Designing a minibinder against a CheW-like domain

The binder covers a surface made mostly of strands, bordered by a short helix and loops, on a CheW-like domain-containing protein from Bacillota. Valines and isoleucines lie there among glutamines, glutamates and arginines. All structures and changes in binding described here come from computation, not measurement.

Target: MQVVVFKIGKEEYGVDIQRVQEIVLDQKRTKLPNFAEYMEGVINLRGIIIPVLNLAIKFNLVAGEDAKSTRLIVLNLEDDKKIAIIADEVTEVLTITEQEIENIDNFTQTTNKHCISGIAKLKDKLVILLEVGSIVDAEELPKIDLELLESKTAK

Starting binder: SQEEFVRLYFNQGLRVADEGDEDSQAMGALFFRGARQAARLNAAEARRVLERLLRRYPRFLRRKRQQ

A model of the two together, with the target as the first chain:
Amino acid sequence: MQVVVFKIGKEEYGVDIQRVQEIVLDQKRTKLPNFAEYMEGVINLRGIIIPVLNLAIKFNLVAGEDAKSTRLIVLNLEDDKKIAIIADEVTEVLTITEQEIENIDNFTQTTNKHCISGIAKLKDKLVILLEVGSIVDAEELPKIDLELLESKTAK
Amino acid sequence: SQEEFVRLYFNQGLRVADEGDEDSQAMGALFFRGARQAARLNAAEARRVLERLLRRYPRFLRRKRQQ
Repeated sequence: MQVVVFKIGKEEYGVDIQRVQEIVLDQKRTKLPNFAEYMEGVINLRGIIIPVLNLAIKFNLVAGEDAKSTRLIVLNLEDDKKIAIIADEVTEVLTITEQEIENIDNFTQTTNKHCISGIAKLKDKLVILLEVGSIVDAEELPKIDLELLESKTAK
Repeated sequence: SQEEFVRLYFNQGLRVADEGDEDSQAMGALFFRGARQAARLNAAEARRVLERLLRRYPRFLRRKRQQ
């Protein structure tokens, strides 16, 4: 499988390249009141409104501070829904074989942790593999007024 | 190899999108789509997809400069 590798702080993560719509420079969010702390708000990407998630906050990680390297990774979810995640740096695309992947489902099942599918053990590093469909439940996403959202995306 | 073509698509998508304007972001998205398509293919097929994409972008860029 081929994965897009990115950093949150010092740690490297991977998402399946098939789930990556695009990667863009960091942008100002439109903040949403009364949402979870990790919900940074939304962006307008060429007429499409996309929620931006701070995974460092959601997973209680230490984030980097290098604004020049910061990117948004736009991910395709089920039912044509999209999210963007904040990457402190996007580094590369890697091919990872099943032999290089150590599954941690047994540990995450007992902790009810849904979004880590495994750890890729590479020669010089570890890459934490995220299951994109499990990063957030649909009910955690903003319940933006569908009539308003459709009006803004229909232009 | 197929892996090399996927990497070329991906890296070009990043470079183009990093110009920041909406037209450049849209072109970057086409390269990222090319990377996804190439990742499903063998090396010969991945090369053909890349060659078709690269032929379209020079004409588009020339039109953009002539405006």

The binder has 67 residues and meets the target with its first two helices. Each variant is built on, and compared with, the best design so far, called the reference.

Problem: What does R40Q do in the binder's second helix?

Solution: It is predicted to be tolerated, and the reference stays. Like arginine, glutamine lies against target Gln18 and hydrogen-bonds to it, so the positive charge seems dispensable.

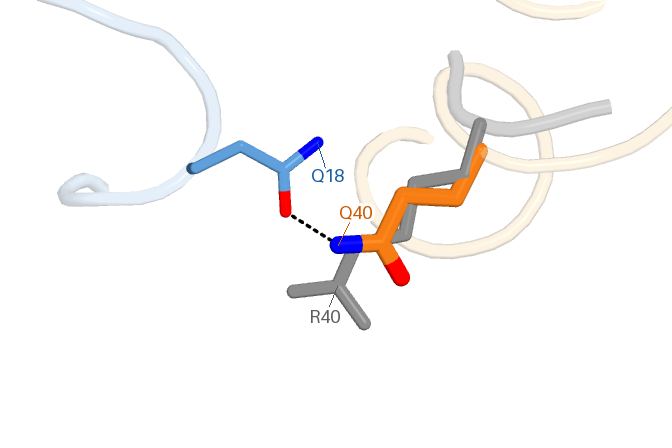
R40Q beside target Gln18, with the old side chain gray, the new one orange and the target blue. Each close-up shows one of several predicted models, with close polar atoms joined by dashes; the text follows the consensus of the predictions, so the two can differ.

Problem: How does the binder fare with R7I and F32R?

Solution: The pair is predicted to be severely damaging, and no reliable pose emerges. Binder Arg7 only grazes target Val93, whereas Phe32 rests on target Glu22 and Ile23. Exchanging that ring for a charge may spoil the packing, though the two effects are not separated.

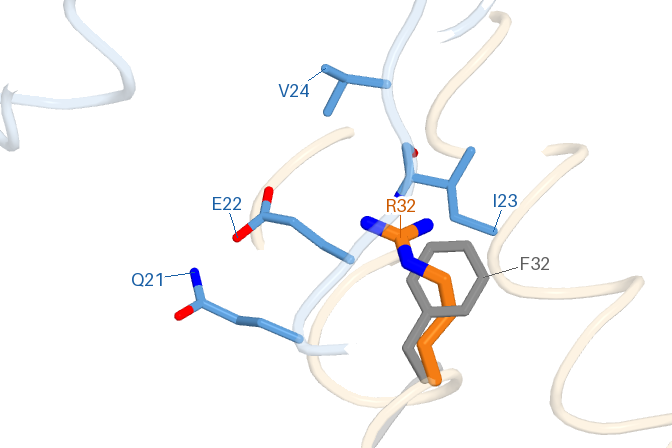
F32R, overlaid on the earlier pose, with target Gln21, Glu22, Ile23 and Val24.

Problem: What follows from F10G with R40W?

Solution: Together they are computed to be highly unfavorable, leaving the pose uncertain. Glycine removes the ring that covers target Val4, Ile23, Val90, Glu92 and Val93, while tryptophan brings bulk to the polar contact with Gln18. The lost ring is a plausible cause, but not a proven one.

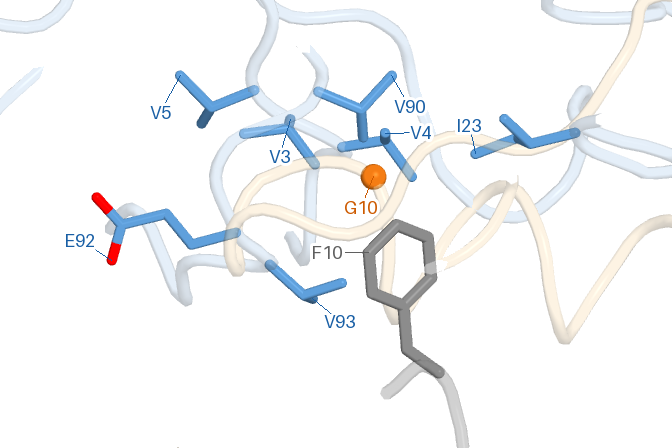
F10G, overlaid on the earlier pose, with target residues including Val4, Ile23, Val90 and Val93.

Problem: What happens when R7I accompanies A39G?

Solution: This variant is predicted to destabilize the complex. Binder position 7 still brushes target Val93, while position 39 keeps a faint contact with Gln2 and loses those with Ile17 and Gln18. Both new residues favor helices less than the old ones, which may contribute.

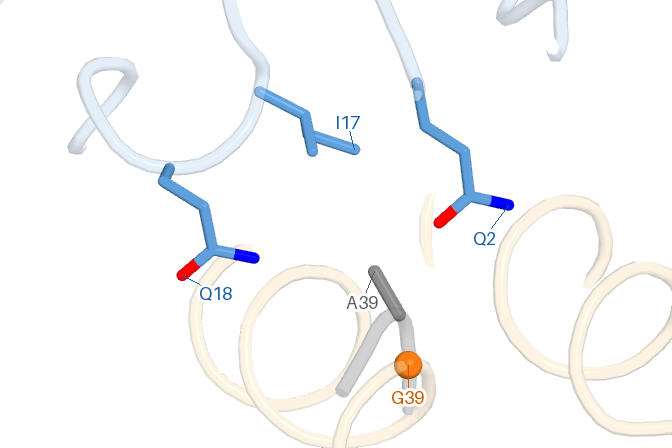
A39G with target Gln2, Ile17 and Gln18.

Problem: What is the effect of D18W in the first helix?

Solution: It is computed to be very unfavorable. Binder Asp18 forms a salt bridge with target Arg71. Tryptophan lies against Arg71 and Leu25 instead, and this packing apparently cannot replace the charge pair.

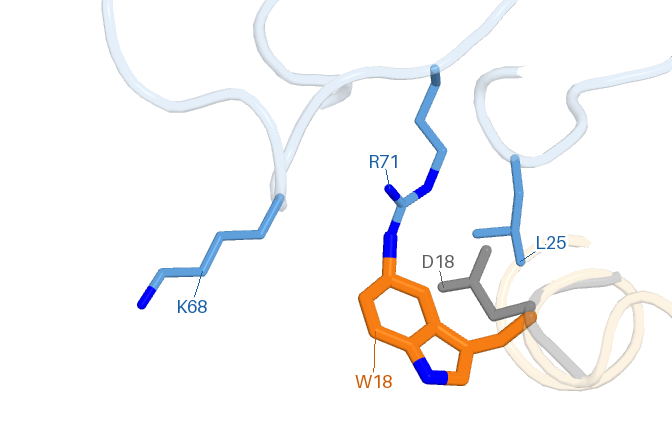
D18W with target Leu25, Lys68 and Arg71.

Problem: How does A35M affect the second helix's contacts?

Solution: It is predicted to stabilize the complex, and the variant becomes the reference. Alanine hardly reaches target Ile17, but the longer, nonpolar methionine settles against it. That hydrophobic contact probably explains the gain, even though binder Phe10 loses its packing with target Ile23.

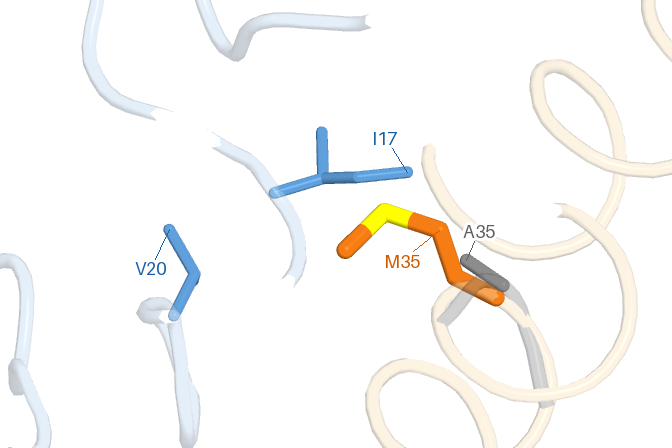
A35M with target Ile17 and Val20.

Problem: What comes of A26K, also in the second helix?

Solution: The computed effect is neutral, so the reference stands. Both alanine and lysine rest against target Arg46. A flexible lysine may be able to hold its charge away from that arginine.

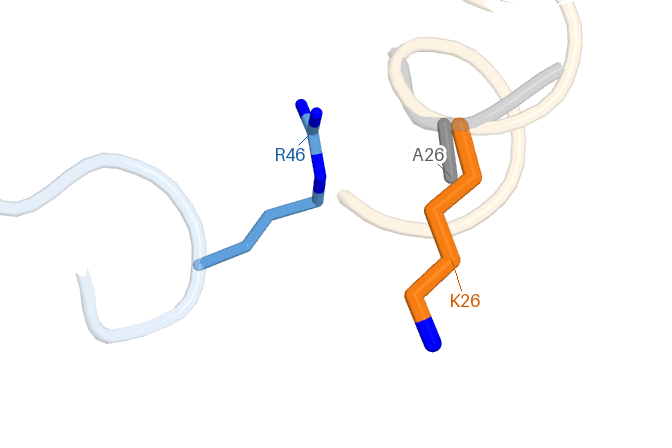
A26K with target Arg46.

Problem: How do L14Y and A17I act together in the first helix?

Solution: They are predicted to be very damaging, with no dependable pose. Binder Leu14 sits against target Ile23, which Ala17 just touches. Enlarging both may crowd this spot, though either substitution could be responsible.

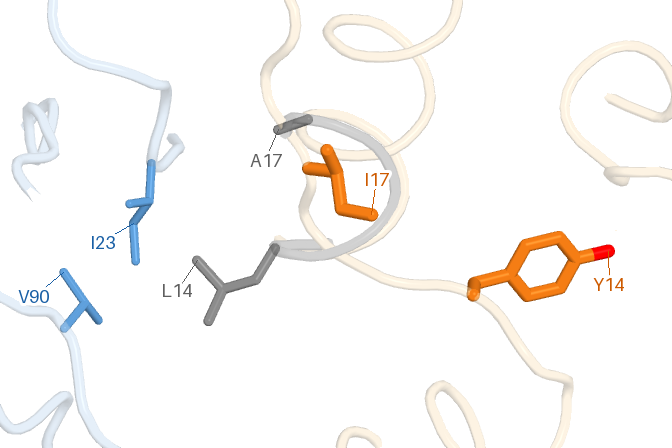
L14Y and A17I, overlaid on the earlier pose, with target Ile23 and Val90.

Problem: What does D18E change?

Solution: It is predicted to be tolerated, without displacing the reference. Glutamate preserves the salt bridge to target Arg71, and binder Gln25 picks up a contact with target Arg46. Here charge seems to matter more than exact length.

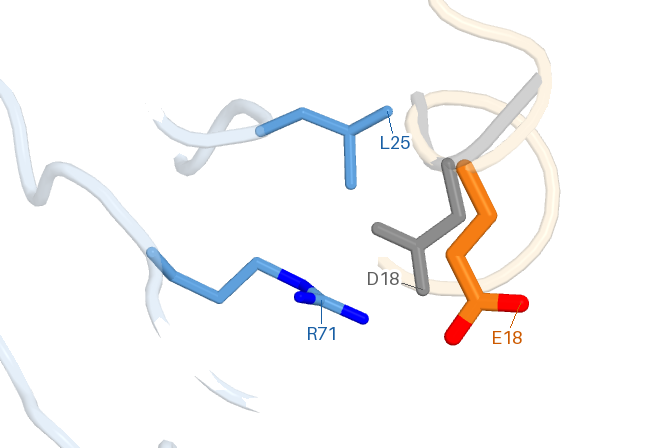
D18E with target Leu25 and Arg71.

Problem: What is the result of R36I in the second helix?

Solution: It is predicted to destabilize the complex greatly, and no convincing pose is found. Binder Arg36 lies along target Ile17 and Gln18, makes a backbone hydrogen bond with Gln18, and bonds to the backbone of Val20 and Gln21. Isoleucine's side chain cannot donate hydrogen bonds, a likely reason for the loss.

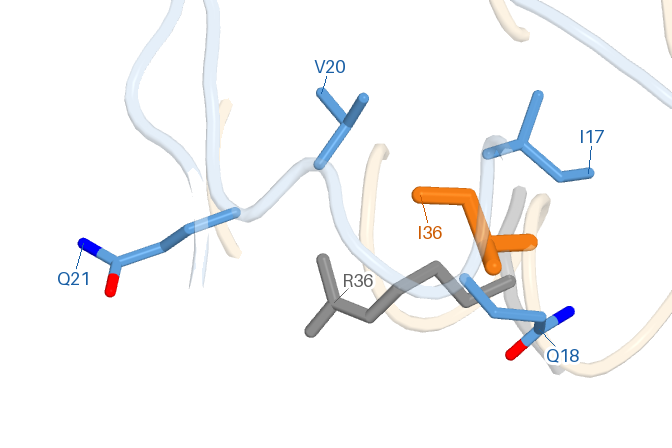
R36I, overlaid on the earlier pose, with target Ile17, Gln18, Val20 and Gln21.

Problem: What about G20S, in a binder loop, combined with R36M?

Solution: The combination is computed to be strongly unfavorable. Serine loses glycine's faint contact with target Leu25. Methionine merely skims Gln18 and Val20, with none of arginine's hydrogen bonds, and packing shifts elsewhere along both helices. The result suggests that length alone cannot replace Arg36, although G20S may contribute.

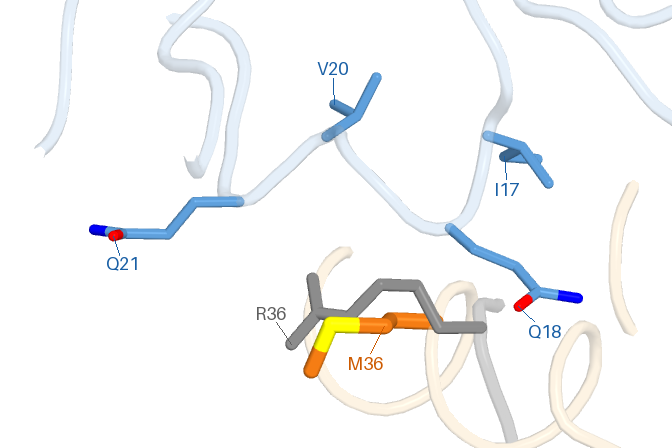
R36M with target Ile17, Gln18, Val20 and Gln21.

Problem: How does R36N compare with the reference?

Solution: It is predicted to be damaging. Asparagine keeps a hydrogen bond to the backbone of target Val20 but gives up the contacts with Ile17, Gln18 and Gln21. A short polar side chain seems to do only part of arginine's job.

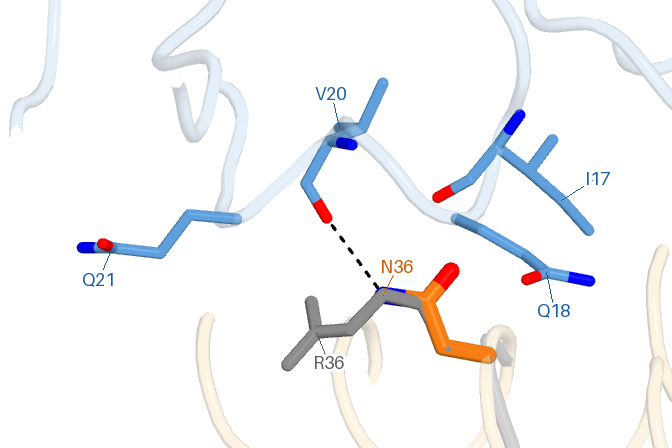
R36N with target Ile17, Gln18, Val20 and Gln21.

Problem: What happens when Y9N is paired with R40Q?

Solution: The pair is predicted to be advantageous, and both enter the reference. Binder position 9 makes no lasting target contact before or after. Gln40 rests on target Gln18 without the hydrogen bond, and binder Val6 and Arg7 lose packing on target Val93. These contacts do not explain the gain. R40Q alone is neutral in the starting binder, which hints at a role for Y9N without establishing it.

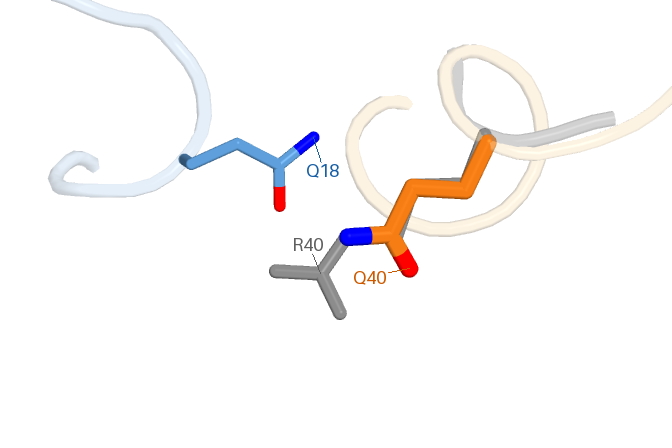
R40Q with target Gln18.

Problem: What does P58A do in the third helix?

Solution: It is computed to be favorable and is carried forward. Neither residue touches the target consistently, so the effect is presumably indirect. Alanine suits a helix better than proline and may steady the binder's fold.

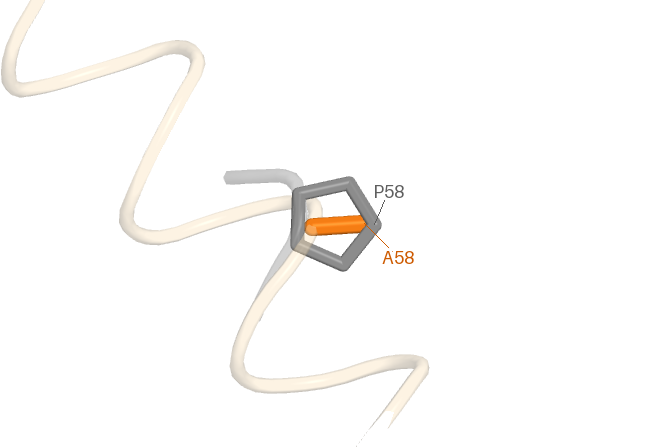
P58A, with no target residue near enough to draw.

Problem: How does the binder respond to F10L with R36N?

Solution: A large destabilization of the complex is predicted. Leucine keeps target Glu92 and Val93 but loses Val4 and Val90. Asparagine contacts Gln18 and Val20 but loses Ile17 and Gln21. New contacts from binder Met35 and Gln40 apparently fail to compensate. R36N alone costs less in an earlier reference, suggesting that the smaller residue at position 10 adds to the harm.

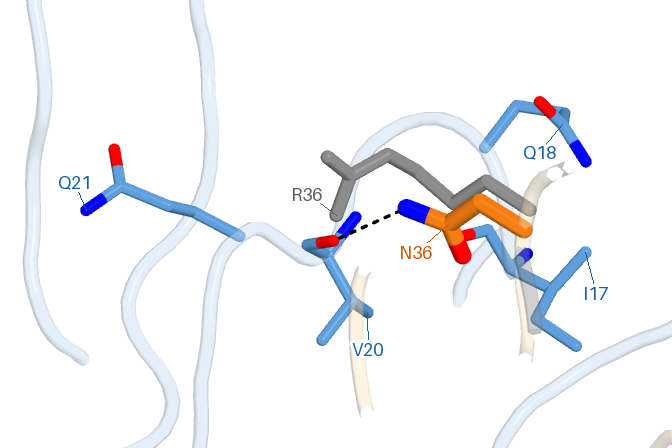
R36N with target Ile17, Gln18, Val20 and Gln21.

Problem: What is the consequence of M35Q?

Solution: It is predicted to be highly damaging, and the pose becomes unreliable. Glutamine is close to methionine in size but presents a polar amide where methionine meets target Ile17. This site appears to need nonpolar character as well as reach.

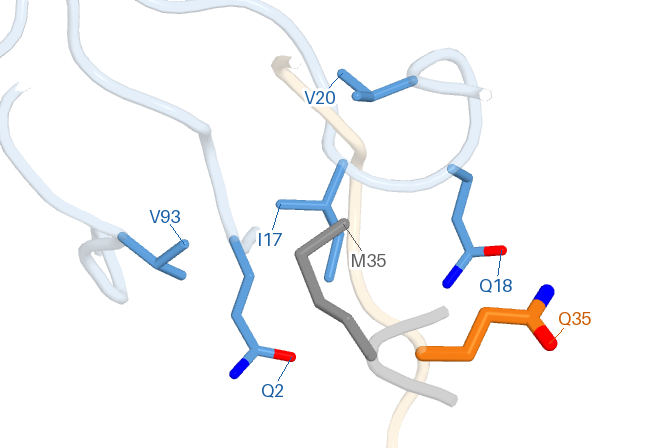
M35Q, overlaid on the earlier pose, with target Gln2, Ile17, Gln18, Val20 and Val93.

Problem: What does D18W do in the current reference?

Solution: Again it is computed to be very unfavorable, this time without a trustworthy pose. Tryptophan cannot form the salt bridge to target Arg71, and the substitutions gathered elsewhere do not appear to make that pairing expendable.

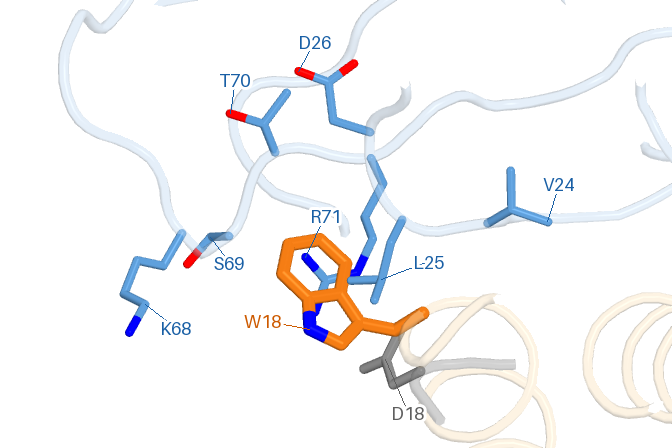
D18W, overlaid on the earlier pose, with target residues including Leu25, Lys68 and Arg71.

The best design carries Y9N, A35M, R40Q and P58A. It is predicted to bind far better than the starting binder, with a confidently modelled interface.

Final binder: SQEEFVRLNFNQGLRVADEGDEDSQAMGALFFRGMRQAAQLNAAEARRVLERLLRRYARFLRRKRQQ

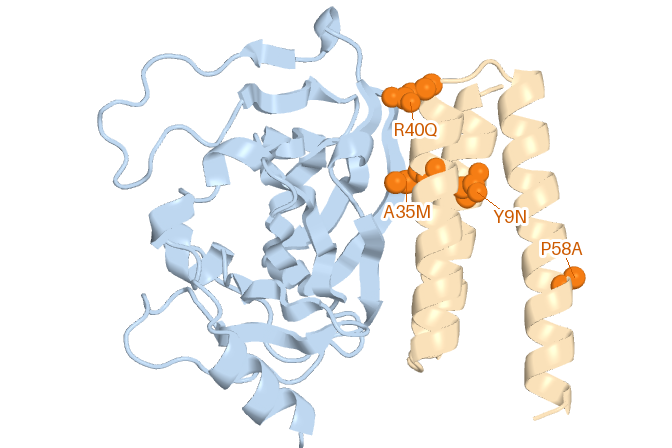
The final complex, with the target pale blue, the binder pale orange and the changed side chains as orange spheres.

For this target, the predictions favor an acidic residue at binder position 18 facing target Arg71, a long nonpolar residue such as methionine at 35 against Ile17, and arginine at 36 to reach the backbone of Val20 and Gln21. They also support keeping binder Phe10 over target Val4, Val90 and Val93, and binder Leu14 and Phe32 against target Ile23, although these three are only changed in pairs with other positions.

Binder positions 26 and 40 are more permissive, accepting lysine and glutamine respectively. Away from the interface, alanine is preferred to proline at 58, and asparagine at 9 may help. The modelled outcomes argue against tryptophan at 18, glutamine at 35, a short or nonpolar side chain at 36, and enlarging positions 14 and 17 together.